Interviewer: The target is AarP, a helix-turn-helix transcriptional activator from Gammaproteobacteria, and the binder is a nanobody. Both are numbered sequentially along the chain, without an antibody numbering scheme.

Target sequence: MYNKLPISYSRKHTQFQSSIISEILVWIEGNLTNRLSLDDIAQHSGYTKWHLQRVFRKIVGMPLGEYIRRRRICEAAKELQTTNLQVIDIALKYQFDSQQSFAKRFKAYLGISPSLYRLSDTGYNDLLLLEPKVA

Starting nanobody: EVQLVESGGGLVQPGGSLTLSCAASGFLMRYPLLAWYRQAPGKKRELVAFIVRTGLTIYMDSVKGRFTISRDNAKNSVYLQMNSLRAEDTAVYYCAAYDRSRNAFSWGQGTLVTVSS

Predicted structure:
């Protein structure tokens, strides 16, 4: 039966935006190893794709896609040092198309290859390099 | 599962200040989302503030400008500084950490904040 309207609009849009974005952040965390398309996130939030991106950037301070990539690189970096999984397996686990694309993005964010990072002592301090810089 | 222990609750007058603390048994940088929630009598638990591992903070509008969430990695602790307290801030305040291995928050036991004249 489809006699119910879609999700109702909040009476207090500003408070609703913060609550929705916090729910999206939780949703992202639970799905870093799953496909996270803009369509899926928009559907979960009840926003259009355009509105979602605008509100997310306003509240979070960076584009949604970049946030997801940074979170995936952070978690992949942790797995490189805490498991014996092959680099390709970690790359595919976090939804990169190939080990090569993963390694390129990883090096762009962390300054060294995944293989060298695995051997380093530079744990969570490198994760702080993924923080947005205050201008 | 991380153990979270809140402290710092109490009775304060309107306009007053309190600092809530949350000590963690585990390494807080492992948790991508840390938060304070609150539950007033007869109401649902609601978000107060988020802090993500990168330092970004998100506040509900009713507390923005009055409350500040922060973390101290060296002390393995999360804080909520509450200023300009109002009667509607009366609630049990819960520290929370998102545990990706369980896809769920781990919660502390809560600390009561009562704001009354």
């Amino acid at each position: 039966m489809y006699n119910k309207l879609p999700i109702s609009y909040s009476r207090k849009h500003t408070q609703f935006q913060s609550s929705i974005i916090s729910e999206i952040l939780v949703w992202i965390e639970g799905n870093l190893t799953n496909r996270l398309s803009l369509d899926d996130i928009a559907q979960h939030s009840g926003y259009t794709k355009w509105h979602l991106q605008r509100v997310f950037r306003k509240i979070v301070g960076m584009p949604l896609g970049e946030y997801i990539r940074r979170r995936r690189i952070c978690e992949a970096a942790k797995e490189l040092q805490t498991t014996n999984l092959q680099v390709i397996d970690i790359a595919l686990k976090y939804q990169f198309d190939s080990q090569q694309s993963f390694a390129k993005r990883f090096k762009a964010y962390l300054g060294i290859s995944p293989s060298l990072y695995r051997l380093s002592d530079t744990g969570y301090n490198d994760l702080l390099l993924l923080e947005p810089k205050v201008a | 599962e991380v153990q979270l222990v809140e402290s710092g609750g109490g009775l304060v007058q309107p306009g007053g200040s309190l600092t809530l603390s949350c000590a963690a048994s585990g390494f807080l940088m492992r948790y991508p989302l840390l938060a304070w929630y609150r539950q007033a009598p007869g109401k649902k638990r609601e978000l107060v503030a988020f802090i993500v591992r990168t330092g970004l903070t998100i506040y509900m509008d009713s507390v923005k400008g009055r409350f500040t969430i922060s973390r101290d990695n060296a002390k393995n602790s999360v804080y909520l500084q509450m200023n300009s307290l109002r009667a509607e801030d009366t609630a049990v305040y819960y520290c929370a950490a998102y545990d990706r291995s369980r896809n769920a928050f781990s919660w502390g036991q809560g600390t009561l904040v009562t704001v009354s004249s």

Where is the site?

Designer: It covers AarP's helical stretch from Thr14 to Gly30, further helical residues between Ile59 and Lys78, and a loop near the C terminus. Every structure and outcome here is a computer prediction, with no laboratory measurement behind it. Each variant changes the nanobody and is compared with the reference, the best design so far.

Interviewer: What happens with Leu33Ile in CDR1 and Asn103Gln in CDR3?

Designer: Leu33 rests against target Val26 and Glu29, while Asn103 grazes target Gly30. The variant ties in silico and is not kept. Ile33 also reaches target Leu25, and Gln103 hydrogen-bonds to the Gly30 backbone, so extra contacts need not bring a gain.

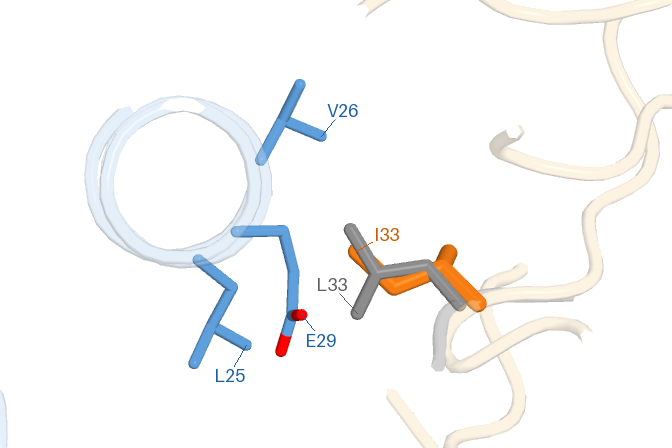
Leu33Ile, with the old side chain gray, the new one orange, and target Leu25, Val26 and Glu29 blue. In every panel, a dashed line is a polar contact in that particular model; the text counts only contacts that most of the models share.

Interviewer: And Tyr31Phe, in CDR1?

Designer: Tyr31 has no lasting contact with AarP. Predicted binding is essentially unchanged. Phe31 has none either, so the hydroxyl seems dispensable.

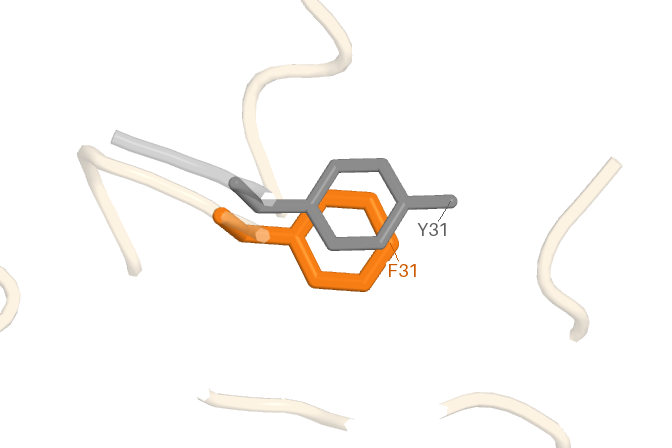
Tyr31Phe, with no target residue near enough to draw.

Interviewer: What about Leu33His with Gly55Asp in CDR2?

Designer: Leu33 meets target Val26 and Glu29, while Gly55 has no steady partner. This is a poorer predicted binder, with no reliable placement on AarP. Polar histidine may suit the valine less well than leucine does, but the aspartate could also be responsible.

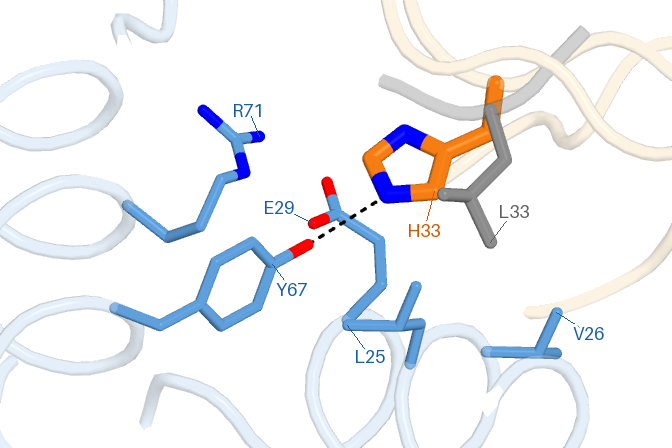
Leu33His beside target Leu25, Val26, Glu29 and Tyr67.

Interviewer: How do Tyr98Thr and Arg100Ala fare in CDR3?

Designer: Tyr98 lies against target Val26 and Glu29, and Arg100 forms salt bridges with target Glu29 and Glu75. The pair underperforms severely in silico, and its position is uncertain. Removing both an aromatic surface and a partner for two acids probably explains it, though their shares cannot be separated.

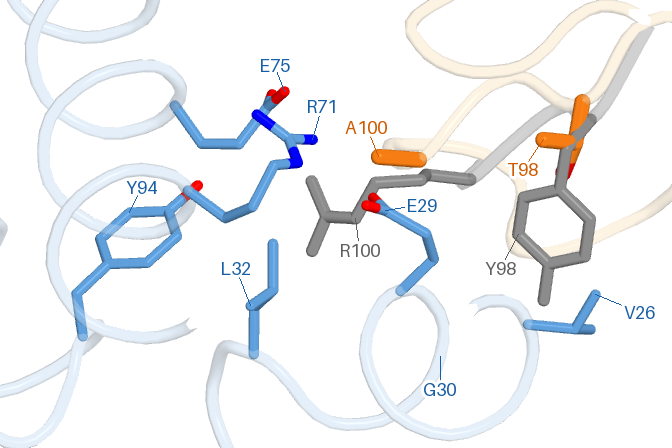
Tyr98Thr and Arg100Ala overlaid on the reference pose, near target Val26, Glu29 and Glu75.

Interviewer: What does Leu56Tyr do in CDR2?

Designer: Leu56 touches target Val60. Tyrosine makes a poorer predicted binder. No dependable pose emerges, but a longer, rigid ring with a polar tip may fit that hydrophobic spot badly.

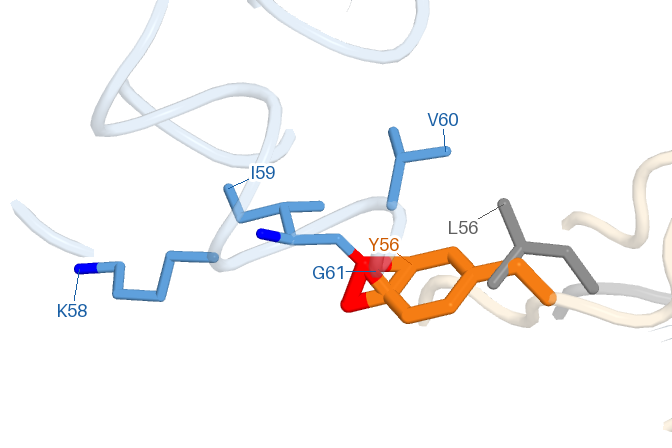
Leu56Tyr beside target Ile59, Val60 and Gly61.

Interviewer: And Phe50Tyr with Arg53Ile, both in CDR2?

Designer: Phe50 covers target Ser22 and Val26. Arg53 forms a salt bridge with target Glu75 but sits near AarP's positive Arg71 and Lys78. The variant underperforms in silico and finds no clear pose. The added hydroxyl may be awkward in a packed spot, although neither change is isolated.

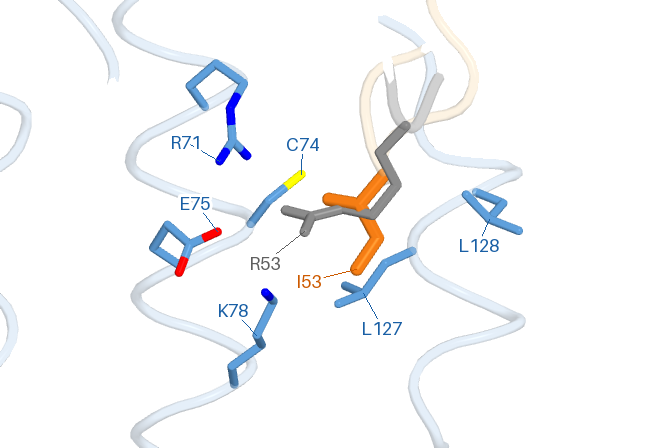
Arg53Ile among target Arg71, Glu75 and Lys78.

Interviewer: What about Phe105Arg in CDR3?

Designer: Phe105 leans on target Val26. The variant comes out level in silico. Arg105 forms a salt bridge with target Glu23 instead, while framework Asp61 loses its packing against target Gln15. The new charge pair may offset the lost packing.

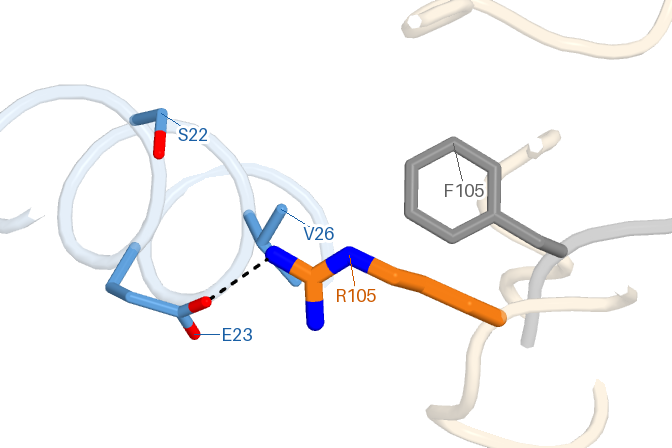
Phe105Arg beside target Ser22, Glu23 and Val26.

Interviewer: Suppose Phe50Tyr comes with Arg53Trp?

Designer: Again, Phe50 starts on target Ser22 and Val26, and Arg53 pairs with target Glu75. The result is a poorer predicted binder without a trustworthy pose. Both Tyr50 variants also put a bulky hydrophobic residue at 53, so either position could be the cause.

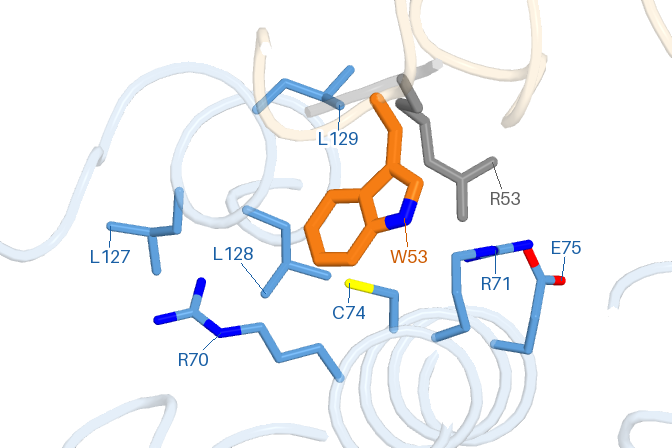
Arg53Trp near target Arg71, Glu75, Leu127 and Leu128.

Interviewer: How about Arg30Glu and Leu33Arg in CDR1?

Designer: Arg30 only brushes target Lys78, while Leu33 sits on target Val26 and Glu29. This is a much poorer predicted binder, so the starting design remains the reference. The pose is unresolved, but a long, charged side chain at 33 plausibly disrupts hydrophobic packing.

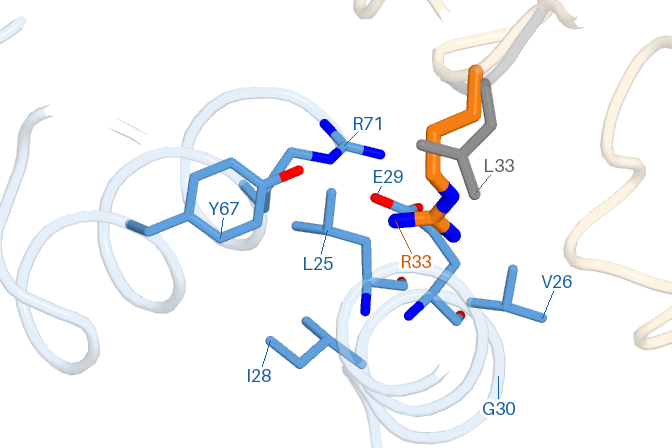
Leu33Arg overlaid on the reference pose, near target Val26, Glu29 and Arg71.

Interviewer: What does Arg53Gly do alone?

Designer: It removes the side chain that pairs with target Glu75 beside Arg71 and Lys78. The variant strongly outperforms in silico and becomes the reference. Gly53 hardly meets the target, but the nanobody shifts. Its Pro32 moves from target Glu29 to Arg71, its Val52 reaches target Leu128, and its Thr54 backbone hydrogen-bonds to target Asp126. Relief from crowding and charge repulsion probably outweighs the lost salt bridge.

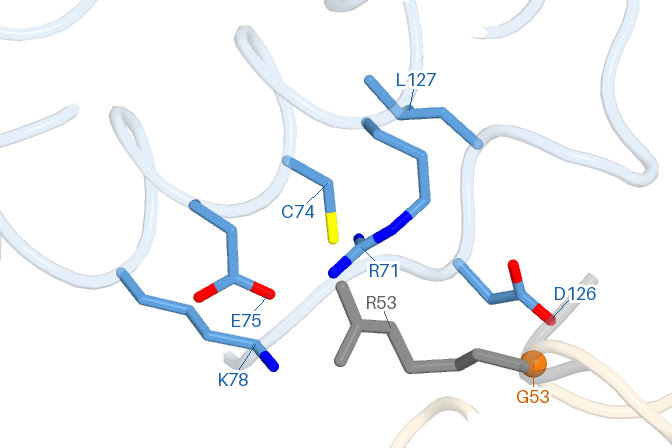
Arg53Gly near target Arg71, Glu75, Lys78 and Asp126.

Interviewer: From there, what about Leu56Trp with Asn103Thr?

Designer: Leu56 now nestles against target Val60, Tyr67 and Leu128, and Asn103 skims target Gly30. The pair underperforms by a wide margin in silico. Trp56 keeps Val60 but turns toward target Gly61, Met62 and Pro132, while Thr103 has no steady partner. The pose shifts, breaking the Val52 contact and the Thr54 backbone bond, perhaps because the large ring displaces CDR2.

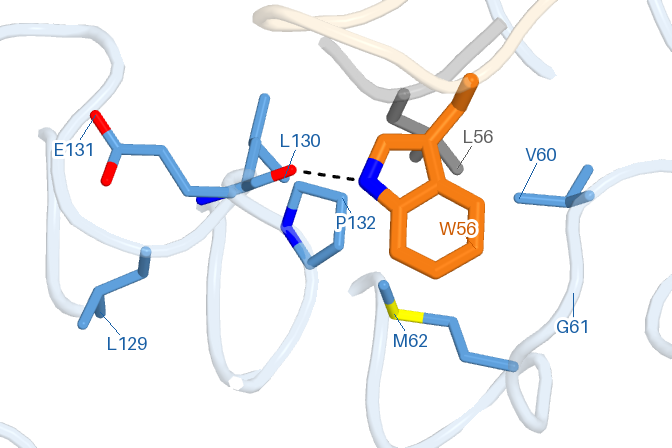
Leu56Trp beside target Val60, Gly61, Met62 and Pro132.

Interviewer: And Thr54Leu with Gly55Ser, in CDR2?

Designer: Thr54 hydrogen-bonds to target Asp126, which Gly55 only grazes. This is a better predicted binder, and both changes carry forward. In a shifted pose, Leu54 lies against target Leu127 and Leu128, and both new residues hydrogen-bond to target Glu131, serine through its side chain as well as its backbone. Either change might help hold AarP's C-terminal loop.

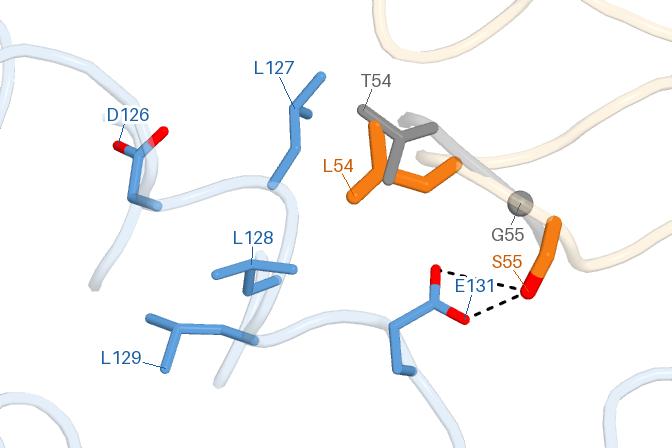
Thr54Leu and Gly55Ser with target Asp126, Leu127, Leu128 and Glu131.

Interviewer: What follows from Leu33Arg with Gly53Leu?

Designer: Leu33 contacts target Leu25, Val26 and Glu29, while Gly53 lightly touches AarP's C-terminal loop. In silico, the variant underperforms heavily and has no convincing placement. Charge at 33 and renewed bulk at 53 are both plausible causes.

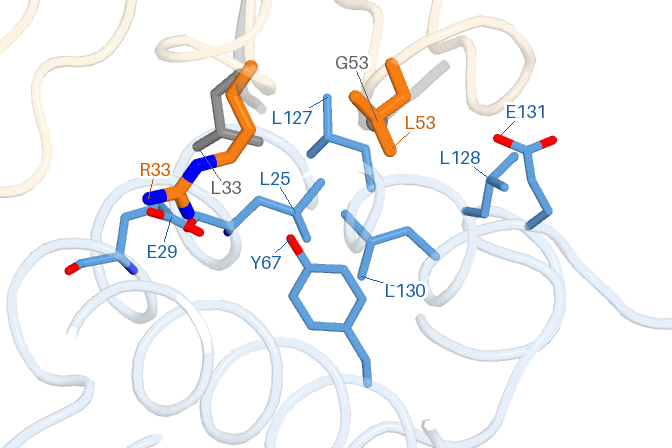
Leu33Arg and Gly53Leu overlaid on the reference pose, near target Leu25, Glu29 and Leu127.

Interviewer: And Leu33Tyr with Leu54Trp?

Designer: Leu33 has those same helical partners, and Leu54 contacts target Leu127, Leu128 and Glu131. Together the rings make a far poorer predicted binder. Tyr33 adds hydrogen bonds to target Leu25, Glu29 and Tyr67, but Trp54 keeps only Leu127, and binder Pro32 loses target Arg71. The extra bulk may cost more than the bonds repay.

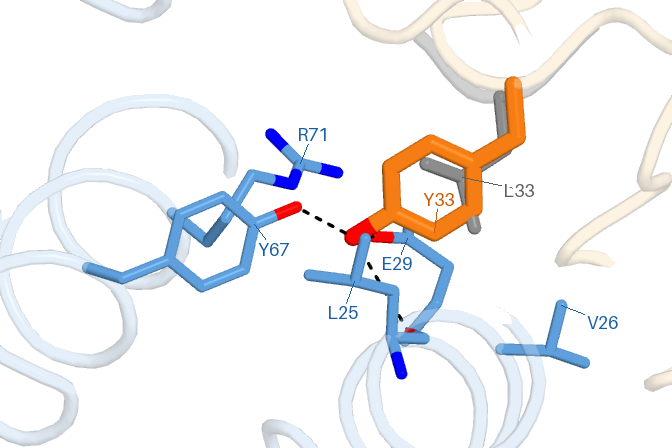
Leu33Tyr among target Leu25, Val26, Glu29, Tyr67 and Arg71.

Interviewer: What about Leu33Ile with Leu54Thr?

Designer: The two leucines rest on AarP's helix and C-terminal loop, respectively. This variant outperforms the reference in silico and replaces it. Ile33 touches target Val26 and Glu29, Thr54 has no steady contact, and binder Leu56 regains target Tyr67. The contacts do not clearly explain the gain, and Ile33 earlier appeared in a tie, so context may matter.

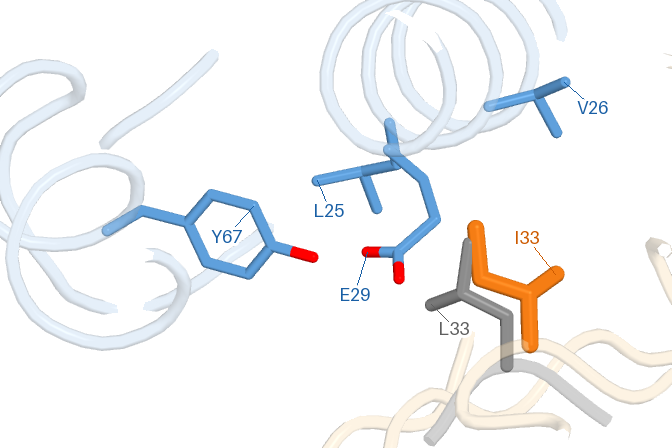
Leu33Ile beside target Leu25, Val26, Glu29 and Tyr67.

Interviewer: How do Met29Ser in CDR1 and Ile58Ala in CDR2 fare?

Designer: Met29 lies on target Asn125, and Ile58 spans target Ser18, Ser22 and Ile59. The variant is a much poorer predicted binder. Both short replacements make only glancing contact, while binder Phe50 loses target Val26 and binder Leu56 loses target Tyr67. One or both larger side chains probably support the wider interface.

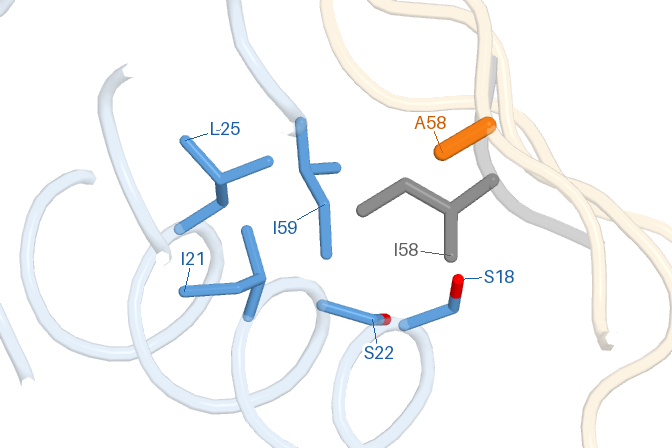
Ile58Ala near target Ser18, Ile21, Ser22 and Ile59.

Interviewer: What about Arg30Glu by itself?

Designer: Arg30 just reaches target Lys78. Reversing its charge leaves predicted binding about the same, and the reference stays. Glu30 is equally peripheral, which suggests that Leu33Arg drove the loss when the two changes came together.

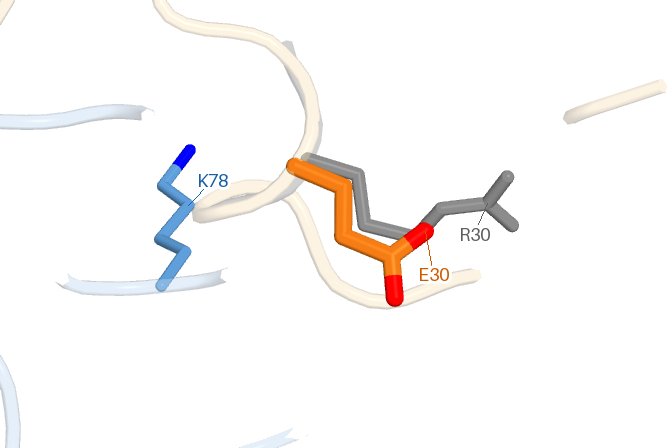
Arg30Glu beside target Lys78.

Interviewer: And Pro32Ala in CDR1 with Ile58Leu?

Designer: Pro32 sits against target Arg71, and Ile58 against target Ser18, Ser22 and Ile59. The pair underperforms in silico. Ala32 has no stable contact, Leu58 trades the serines for target Ile21, and binder Ile33 loses target Val26. Proline's rigidity, isoleucine's branching or both may matter.

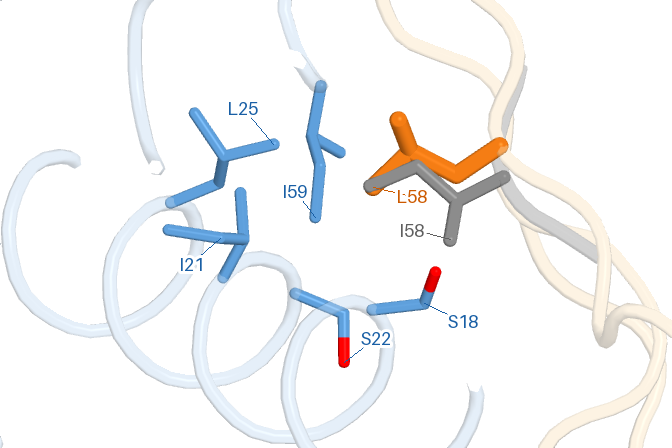
Ile58Leu among target Ser18, Ile21, Ser22 and Ile59.

Interviewer: Which design ranks highest overall?

Designer: The one differing from the start by Leu33Ile, Arg53Gly and Gly55Ser, with threonine restored at 54. It is a far better predicted binder than the starting nanobody, with a confidently modelled interface.

Its sequence: EVQLVESGGGLVQPGGSLTLSCAASGFLMRYPILAWYRQAPGKKRELVAFIVGTSLTIYMDSVKGRFTISRDNAKNSVYLQMNSLRAEDTAVYYCAAYDRSRNAFSWGQGTLVTVSS

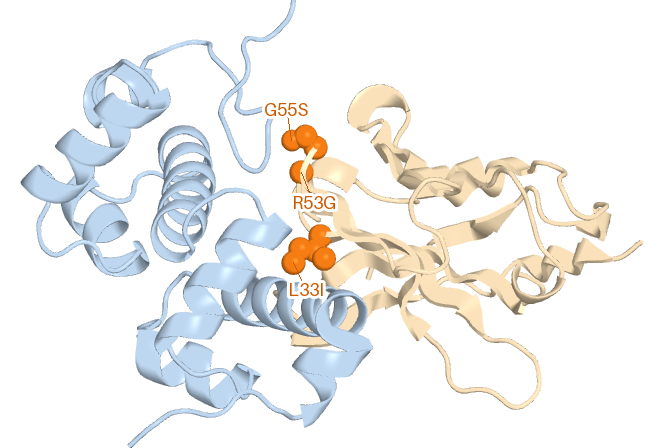
The whole complex, with AarP pale blue, the nanobody pale orange and side chains differing from the start as orange spheres.

Interviewer: So what does this target want from a binder?

Designer: The predictions favor hydrophobic cover around target Val26, supplied by binder Ile33, Phe50, Tyr98 and Phe105, although 105 also accepts arginine. They favor medium aliphatic side chains nearby, with Leu56 against target Val60 and Tyr67, and Ile58 against target Ser18, Ser22 and Ile59. Binder Arg100 supplies a positive charge between target Glu29 and Glu75, while binder Met29 and Pro32 rest on target Asn125 and Arg71.

The clearest single preference is glycine over arginine at binder position 53, where the longer side chain approaches AarP's positive charges. Serine at 55 may help, though it is never isolated, and positions 30 and 31 tolerate the changes tried. The predictions disfavor large rings at 56 and, on the evidence of paired changes, charged or aromatic residues at 33, tyrosine at 50, and shortened side chains at 29 and 58 or at 98 and 100.